Tuning a nanobody against ribosomal protein eL30

The starting design is a nanobody that sits across the ends of two helices, and the adjoining loops, of large ribosomal subunit protein eL30 from unclassified Candidatus Altiarchaeales. All structures and binding effects here are computed, not measured. Numbering runs sequentially along each chain shown.

Target: MKELKQKLGTAVKTGKLAIGSKNVIKLLLNGTSKMIILSVNCPKDLKEKIVYYCRLAEVPCHTAKSSGMEIGAACGKPFNISALAVIQEGDSTILDLAR

Starting nanobody: EVQLVESGGGLVQTGGSLRLSCTASGSISSFVLMGWYRQVPGTQYELVAGIFMGGNTKYEDSVKGRFTISRDNAKNTLYLQMNSLKPEDTGMYYCAGPTLSDPRKSWGQGTQVTVSS

Co-folded model of the target and the binder:
Amino acid sequence: MKELKQKLGTAVKTGKLAIGSKNVIKLLLNGTSKMIILSVNCPKDLKEKIVYYCRLAEVPCHTAKSSGMEIGAACGKPFNISALAVIQEGDSTILDLAR
Amino acid sequence: EVQLVESGGGLVQTGGSLRLSCTASGSISSFVLMGWYRQVPGTQYELVAGIFMGGNTKYEDSVKGRFTISRDNAKNTLYLQMNSLKPEDTGMYYCAGPTLSDPRKSWGQGTQVTVSS
Repeated sequence: MKELKQKLGTAVKTGKLAIGSKNVIKLLLNGTSKMIILSVNCPKDLKEKIVYYCRLAEVPCHTAKSSGMEIGAACGKPFNISALAVIQEGDSTILDLAR
Repeated sequence: EVQLVESGGGLVQTGGSLRLSCTASGSISSFVLMGWYRQVPGTQYELVAGIFMGGNTKYEDSVKGRFTISRDNAKNTLYLQMNSLKPEDTGMYYCAGPTLSDPRKSWGQGTQVTVSS
């Protein structure tokens, strides 16, 4: 958790993220995302759909051990985040989660 | 079911050029990531060049600046312009990609590219 919070915080400040399942799918189809992050409590149907689009677009998909509320807080948001896309990692090491 | 047929392979000397074509039996606008693959040692197929539904392109590092992928949606055809060819580019090249409705990649039968010294 602490490591993911630091990576997301740095990516928010120095990079570019897109939040929400609709934005994630749009970016996957356009080839503009480097990685997808899902919360541990992402609803099953939504997770299956996003994993499917990640396979089609050949984009790494990481399911975090953190809840959507924890991921929201790490991104500076007061709400649940079930899915986000990394467009630019900035100075963060967030892409290392795909390894 | 979209069928794919590759053509344009052949024997060429180092430094030469080839243009590969992949003609589809149906619309290619619904492919999520359509591209050219070649087999690497160890039984893997790796993407050499791809084009996304939205039009953005992606290339393997070893071919950047030498290969250009393009498509003509009206002709249902994907192209790969291969310039400055090297012997390590030798291999069987396949056109492939999944559609939104079919996640399994449709594959062609391949076209052989052979680059001599």

The nanobody's CDR2 lies along target Leu29 to Gly31, CDR1 meets target Leu29 and Leu56 to Glu58, and CDR3 covers target Tyr52, Tyr53 and Leu56. Nanobody Tyr37 hydrogen-bonds to target Glu58, and nanobody Lys105 forms a salt bridge with it. Each design below makes one nanobody substitution in the parent sequence, the best so far.

Q: CDR1's Leu33 rests against target Glu58. What does Leu33Val do?

A: The design scores below the parent and has no reliable modelled pose. The shorter valine may fail to reach Glu58.

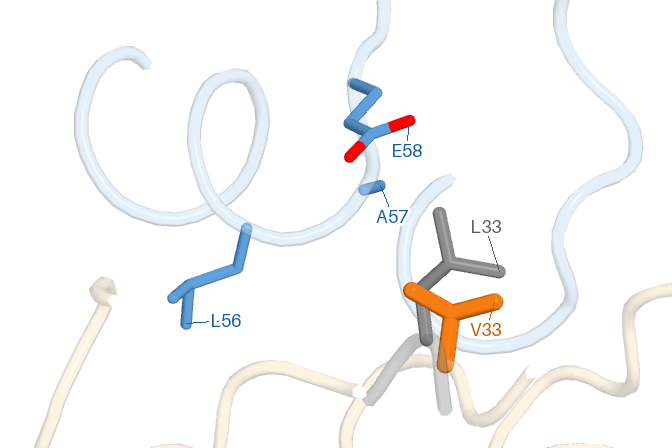
Leu33Val beside target Leu56, Ala57 and Glu58, with the old side chain gray, the new one orange and target residues blue. Here and below, any dashes link polar atoms that lie close in one sampled model; a bond that most other predictions lack is treated as absent in the text.

Q: CDR2's Phe52 lies against target Asn30, Gly31 and Ala57. How does Phe52Tyr fare?

A: Predicted binding is improved, and this becomes the parent. Tyrosine keeps those contacts and hydrogen-bonds to the Ala57 backbone, while nanobody Lys58 bonds to the backbone of target Glu58. The added hydroxyl probably anchors a ring that already fits.

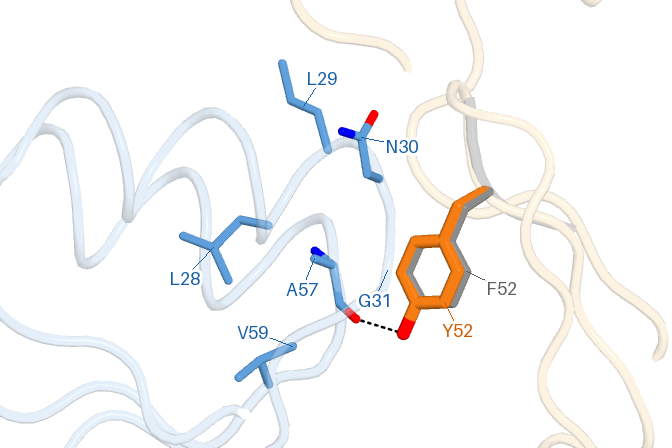
Phe52Tyr with target Leu28 to Gly31, Ala57 and Val59.

Q: CDR1's Val32 nestles against target Leu29, Leu56 and Ala57. What follows from Val32Tyr?

A: Predicted affinity falls. Tyrosine bonds to the target's Leu28 backbone, and CDR2 gains contacts with target Asn30. However, nanobody Leu33 and Tyr37 lose target Glu58, and nanobody Tyr52 loses its hydrogen bond. The larger ring seems to displace its neighbors.

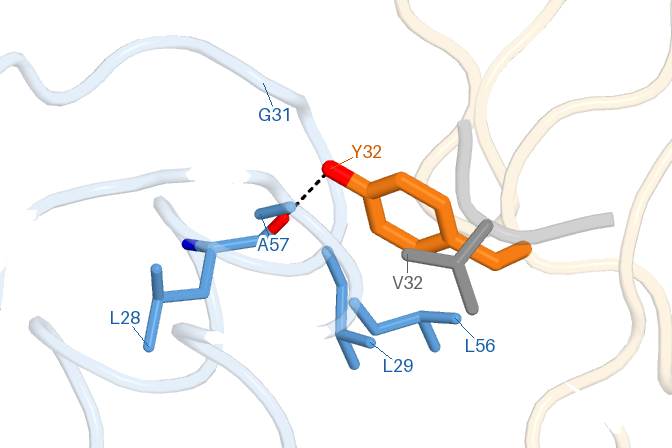
Val32Tyr with target Leu28, Leu29, Gly31, Leu56 and Ala57.

Q: Nanobody Tyr52 covers target Asn30, Gly31 and Ala57, bonding to the last. What about Tyr52Val?

A: It scores far below the parent, and its placement is uncertain. Valine offers neither the broad ring nor the hydroxyl, which likely explains the drop.

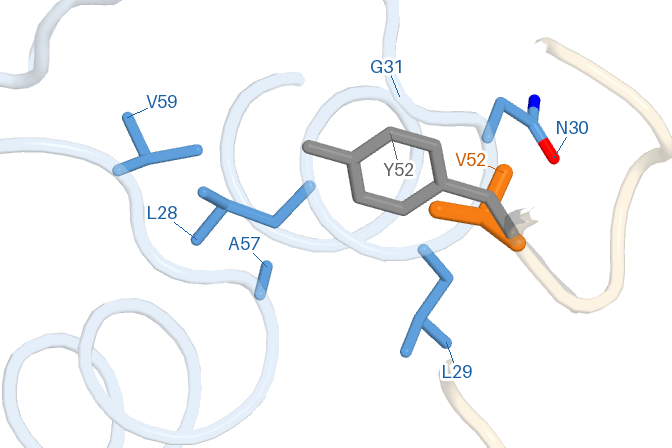
Tyr52Val laid onto the earlier design's pose, with target Leu28 to Gly31, Ala57 and Val59.

Q: CDR2's Gly54 shares a backbone hydrogen bond with target Leu29. What happens with Gly54Leu?

A: Predicted affinity rises, and the substitution is carried forward. Leucine keeps the bond and presses against target Leu29 and Asn30. Nanobody Met53 now touches Leu29 and bonds to its backbone, and nanobody Asn56 adds a backbone bond to Asn30, though the Lys58 bond goes. The hydrophobic side chain plausibly settles the whole loop.

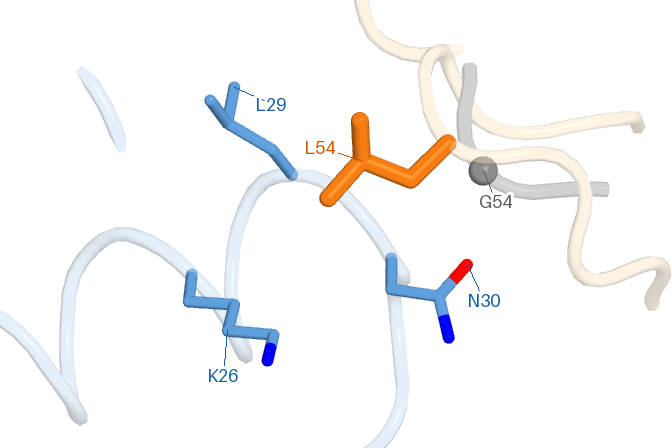
Gly54Leu with target Lys26, Leu29 and Asn30.

Q: Nanobody Tyr52 now touches target Leu29 as well as Asn30, Gly31 and Ala57. How does Tyr52Ser compare?

A: Predicted binding is greatly reduced, with no dependable pose. Serine has a hydroxyl, but presumably cannot span this surface as a ring does.

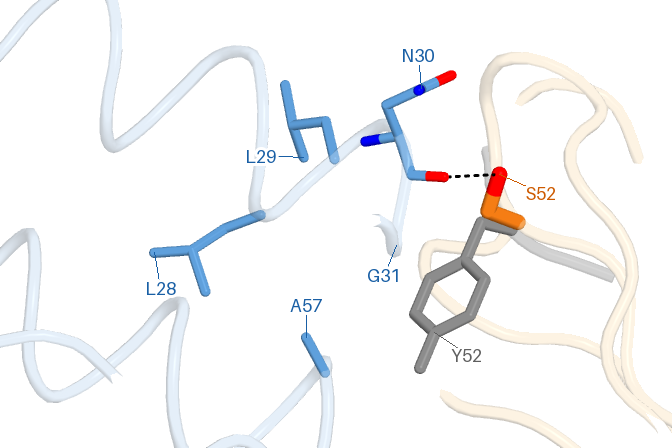
Tyr52Ser with target Leu28 to Gly31 and Ala57.

Q: Nanobody Val32 still meets target Leu29, Leu56 and Ala57. What comes of Val32Trp?

A: It is expected to reduce affinity sharply. Tryptophan touches the same residues, but nanobody Leu33 loses target Glu58 and nanobody Tyr52 loses target Ala57. As with tyrosine, the space appears too tight.

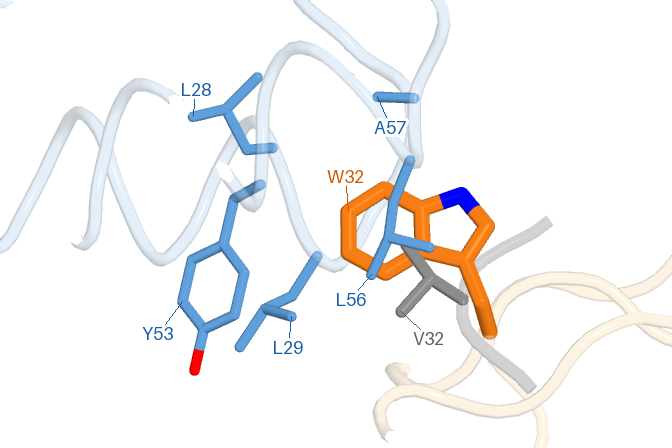
Val32Trp with target Leu28, Leu29, Tyr53, Leu56 and Ala57.

Q: Nanobody Leu54 contacts target Leu29 and Asn30 and bonds to the Leu29 backbone. What does Leu54Ala do?

A: Predicted affinity falls steeply. Alanine touches only Asn30, nanobody Met53 loses Leu29, and nanobody Asn56 loses its backbone bond to Asn30. A methyl group seems too small to hold the loop in place.

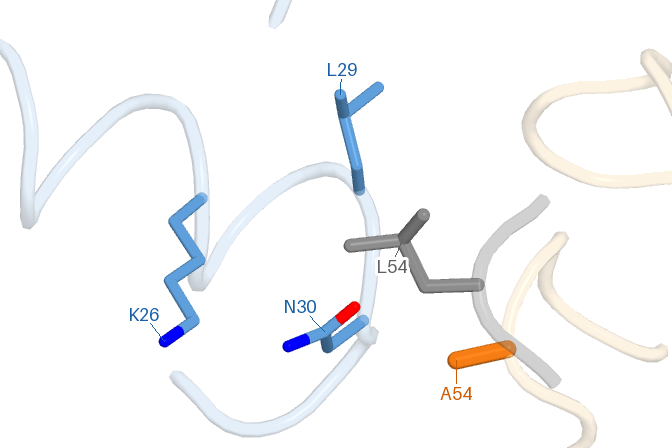
Leu54Ala with target Lys26, Leu29 and Asn30.

Q: Nanobody Leu33 leans on target Glu58. How does Leu33Tyr fare?

A: This design scores far below the parent. Tyrosine only grazes target Leu56 and Glu58, while nanobody Val32 and Tyr52 both lose target Ala57. The ring probably fits poorly and shifts the surrounding interface.

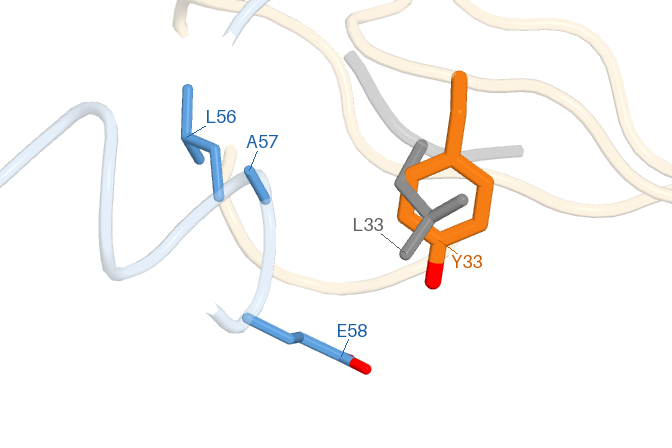
Leu33Tyr with target Leu56, Ala57 and Glu58.

Q: CDR2's Asn56 touches target Asn30 and hydrogen-bonds to it through both backbone and side chain. What about Asn56His?

A: Predicted binding is reduced. Histidine keeps the bond from its own backbone and reaches target Thr32, but loses the side-chain bond. Its bulk may suit this turn poorly.

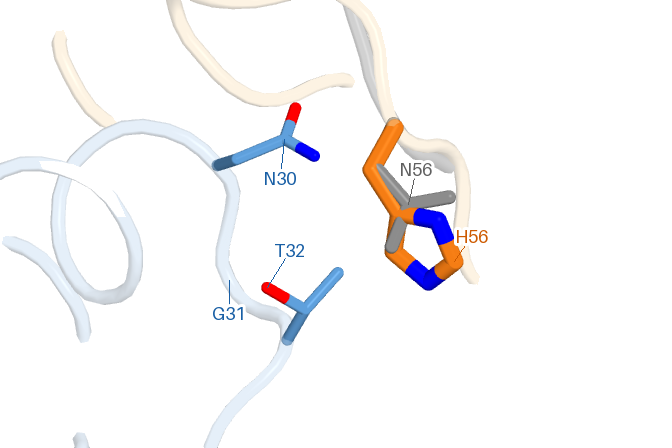
Asn56His with target Asn30, Gly31 and Thr32.

Q: CDR3's Ser101 just brushes target Tyr52. What follows from Ser101Met?

A: Predicted binding is essentially unchanged, and the parent stays. Methionine makes equally faint contact, suggesting a peripheral position.

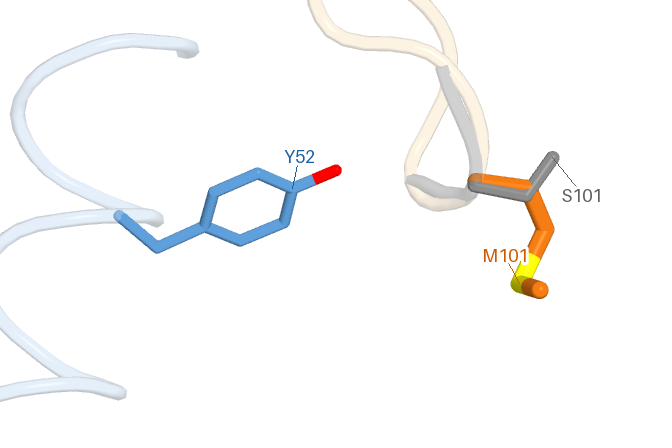
Ser101Met with target Tyr52.

Q: Nanobody Asn56 retains its bonds to target Asn30. What happens with Asn56Lys?

A: Predicted affinity drops far below the parent's. Lysine touches target Asn30 and Thr32, but the hydrogen bonds disappear. A long, charged side chain may pull the turn out of position.

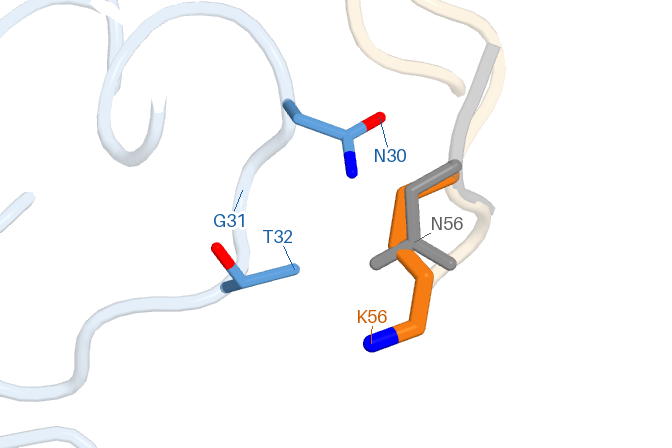
Asn56Lys with target Asn30, Gly31 and Thr32.

Q: At that same contact with target Asn30, what does Asn56Gly do?

A: It is expected to enhance affinity and becomes the parent. Only the backbone bond to Asn30 remains, so the contacts do not explain the gain. Glycine may let the turn adopt a less strained shape.

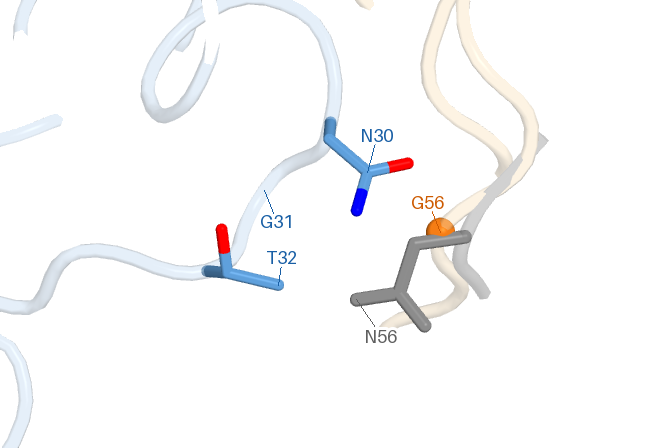
Asn56Gly with target Asn30, Gly31 and Thr32.

Q: CDR2's Gly55 skims target Asn30. How does Gly55Pro compare?

A: It scores below the parent. Proline's contact is just as light, and nanobody Gly56 loses its bond to Asn30. The rigid ring likely distorts the turn.

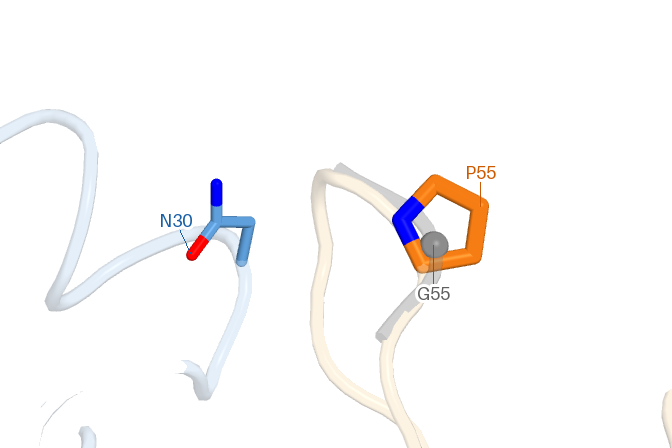
Gly55Pro with target Asn30.

Q: CDR3's Thr99 has only marginal contact with target Tyr52 and Leu56. What comes of Thr99Phe?

A: Predicted binding is reduced. Phenylalanine is equally marginal, and the contacts offer no explanation.

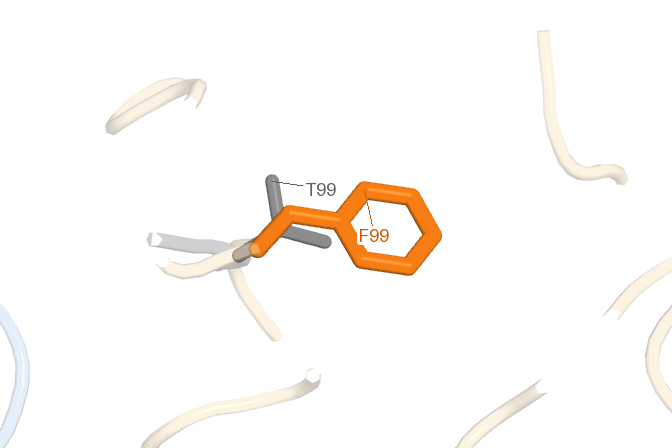
Thr99Phe, with no target residue close enough to be drawn.

Q: Nanobody Leu33 still rests on target Glu58. What about Leu33Pro?

A: Predicted affinity falls a long way. Proline merely brushes target Leu56. Although nanobody Leu54 gains target Lys26, nanobody Val32 loses target Ala57 and Tyr37 loses its bond to Glu58. Together with valine and tyrosine, this suggests that leucine's particular length and shape matter.

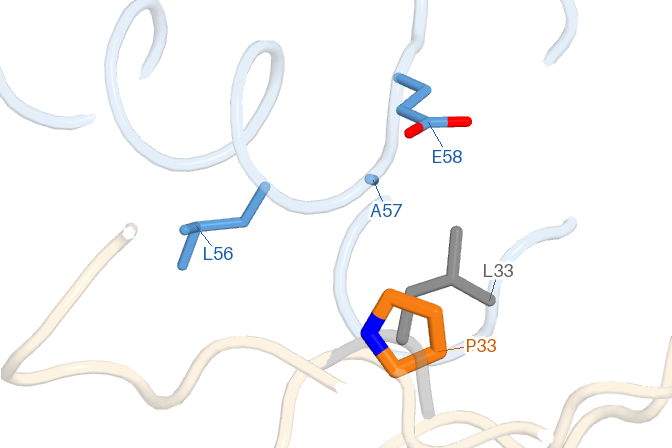
Leu33Pro with target Leu56, Ala57 and Glu58.

The best design overall carries Phe52Tyr + Gly54Leu + Asn56Gly, all in CDR2. It scores far above the starting design, and its interface is predicted with confidence.

Final nanobody: EVQLVESGGGLVQTGGSLRLSCTASGSISSFVLMGWYRQVPGTQYELVAGIYMLGGTKYEDSVKGRFTISRDNAKNTLYLQMNSLKPEDTGMYYCAGPTLSDPRKSWGQGTQVTVSS

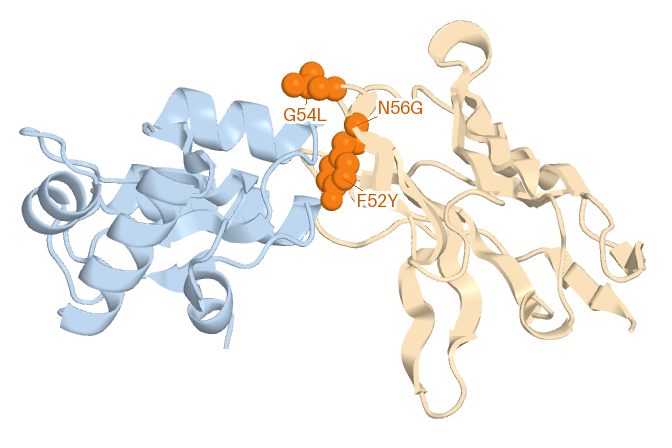
The final complex, target pale blue and nanobody pale orange, with side chains that differ from the start as orange spheres.

The predictions favor a CDR2 that hugs target Leu29 to Gly31. Nanobody position 52 wants an aromatic ring, preferably tyrosine, which also bonds to the target's Ala57 backbone. Position 54 does best with leucine against target Leu29 and Asn30, alongside Met53, and glycine is preferred at 55 and 56. In CDR1, compact Val32 suits the hydrophobic patch of target Leu29, Leu56 and Ala57, while Leu33 joins Tyr37 and Lys105 around target Glu58. Nanobody Pro98, Leu100 and Pro103 cover the target helix from Tyr52 to Leu56, though these positions, like 37, 53 and 105, are untested.

The predictions disfavor large rings at nanobody positions 32, 33 and 99, small side chains at 52 and 54, valine or proline at 33, proline at 55, and histidine or lysine at 56. A new contact appears to be worth little when it costs the surrounding ones.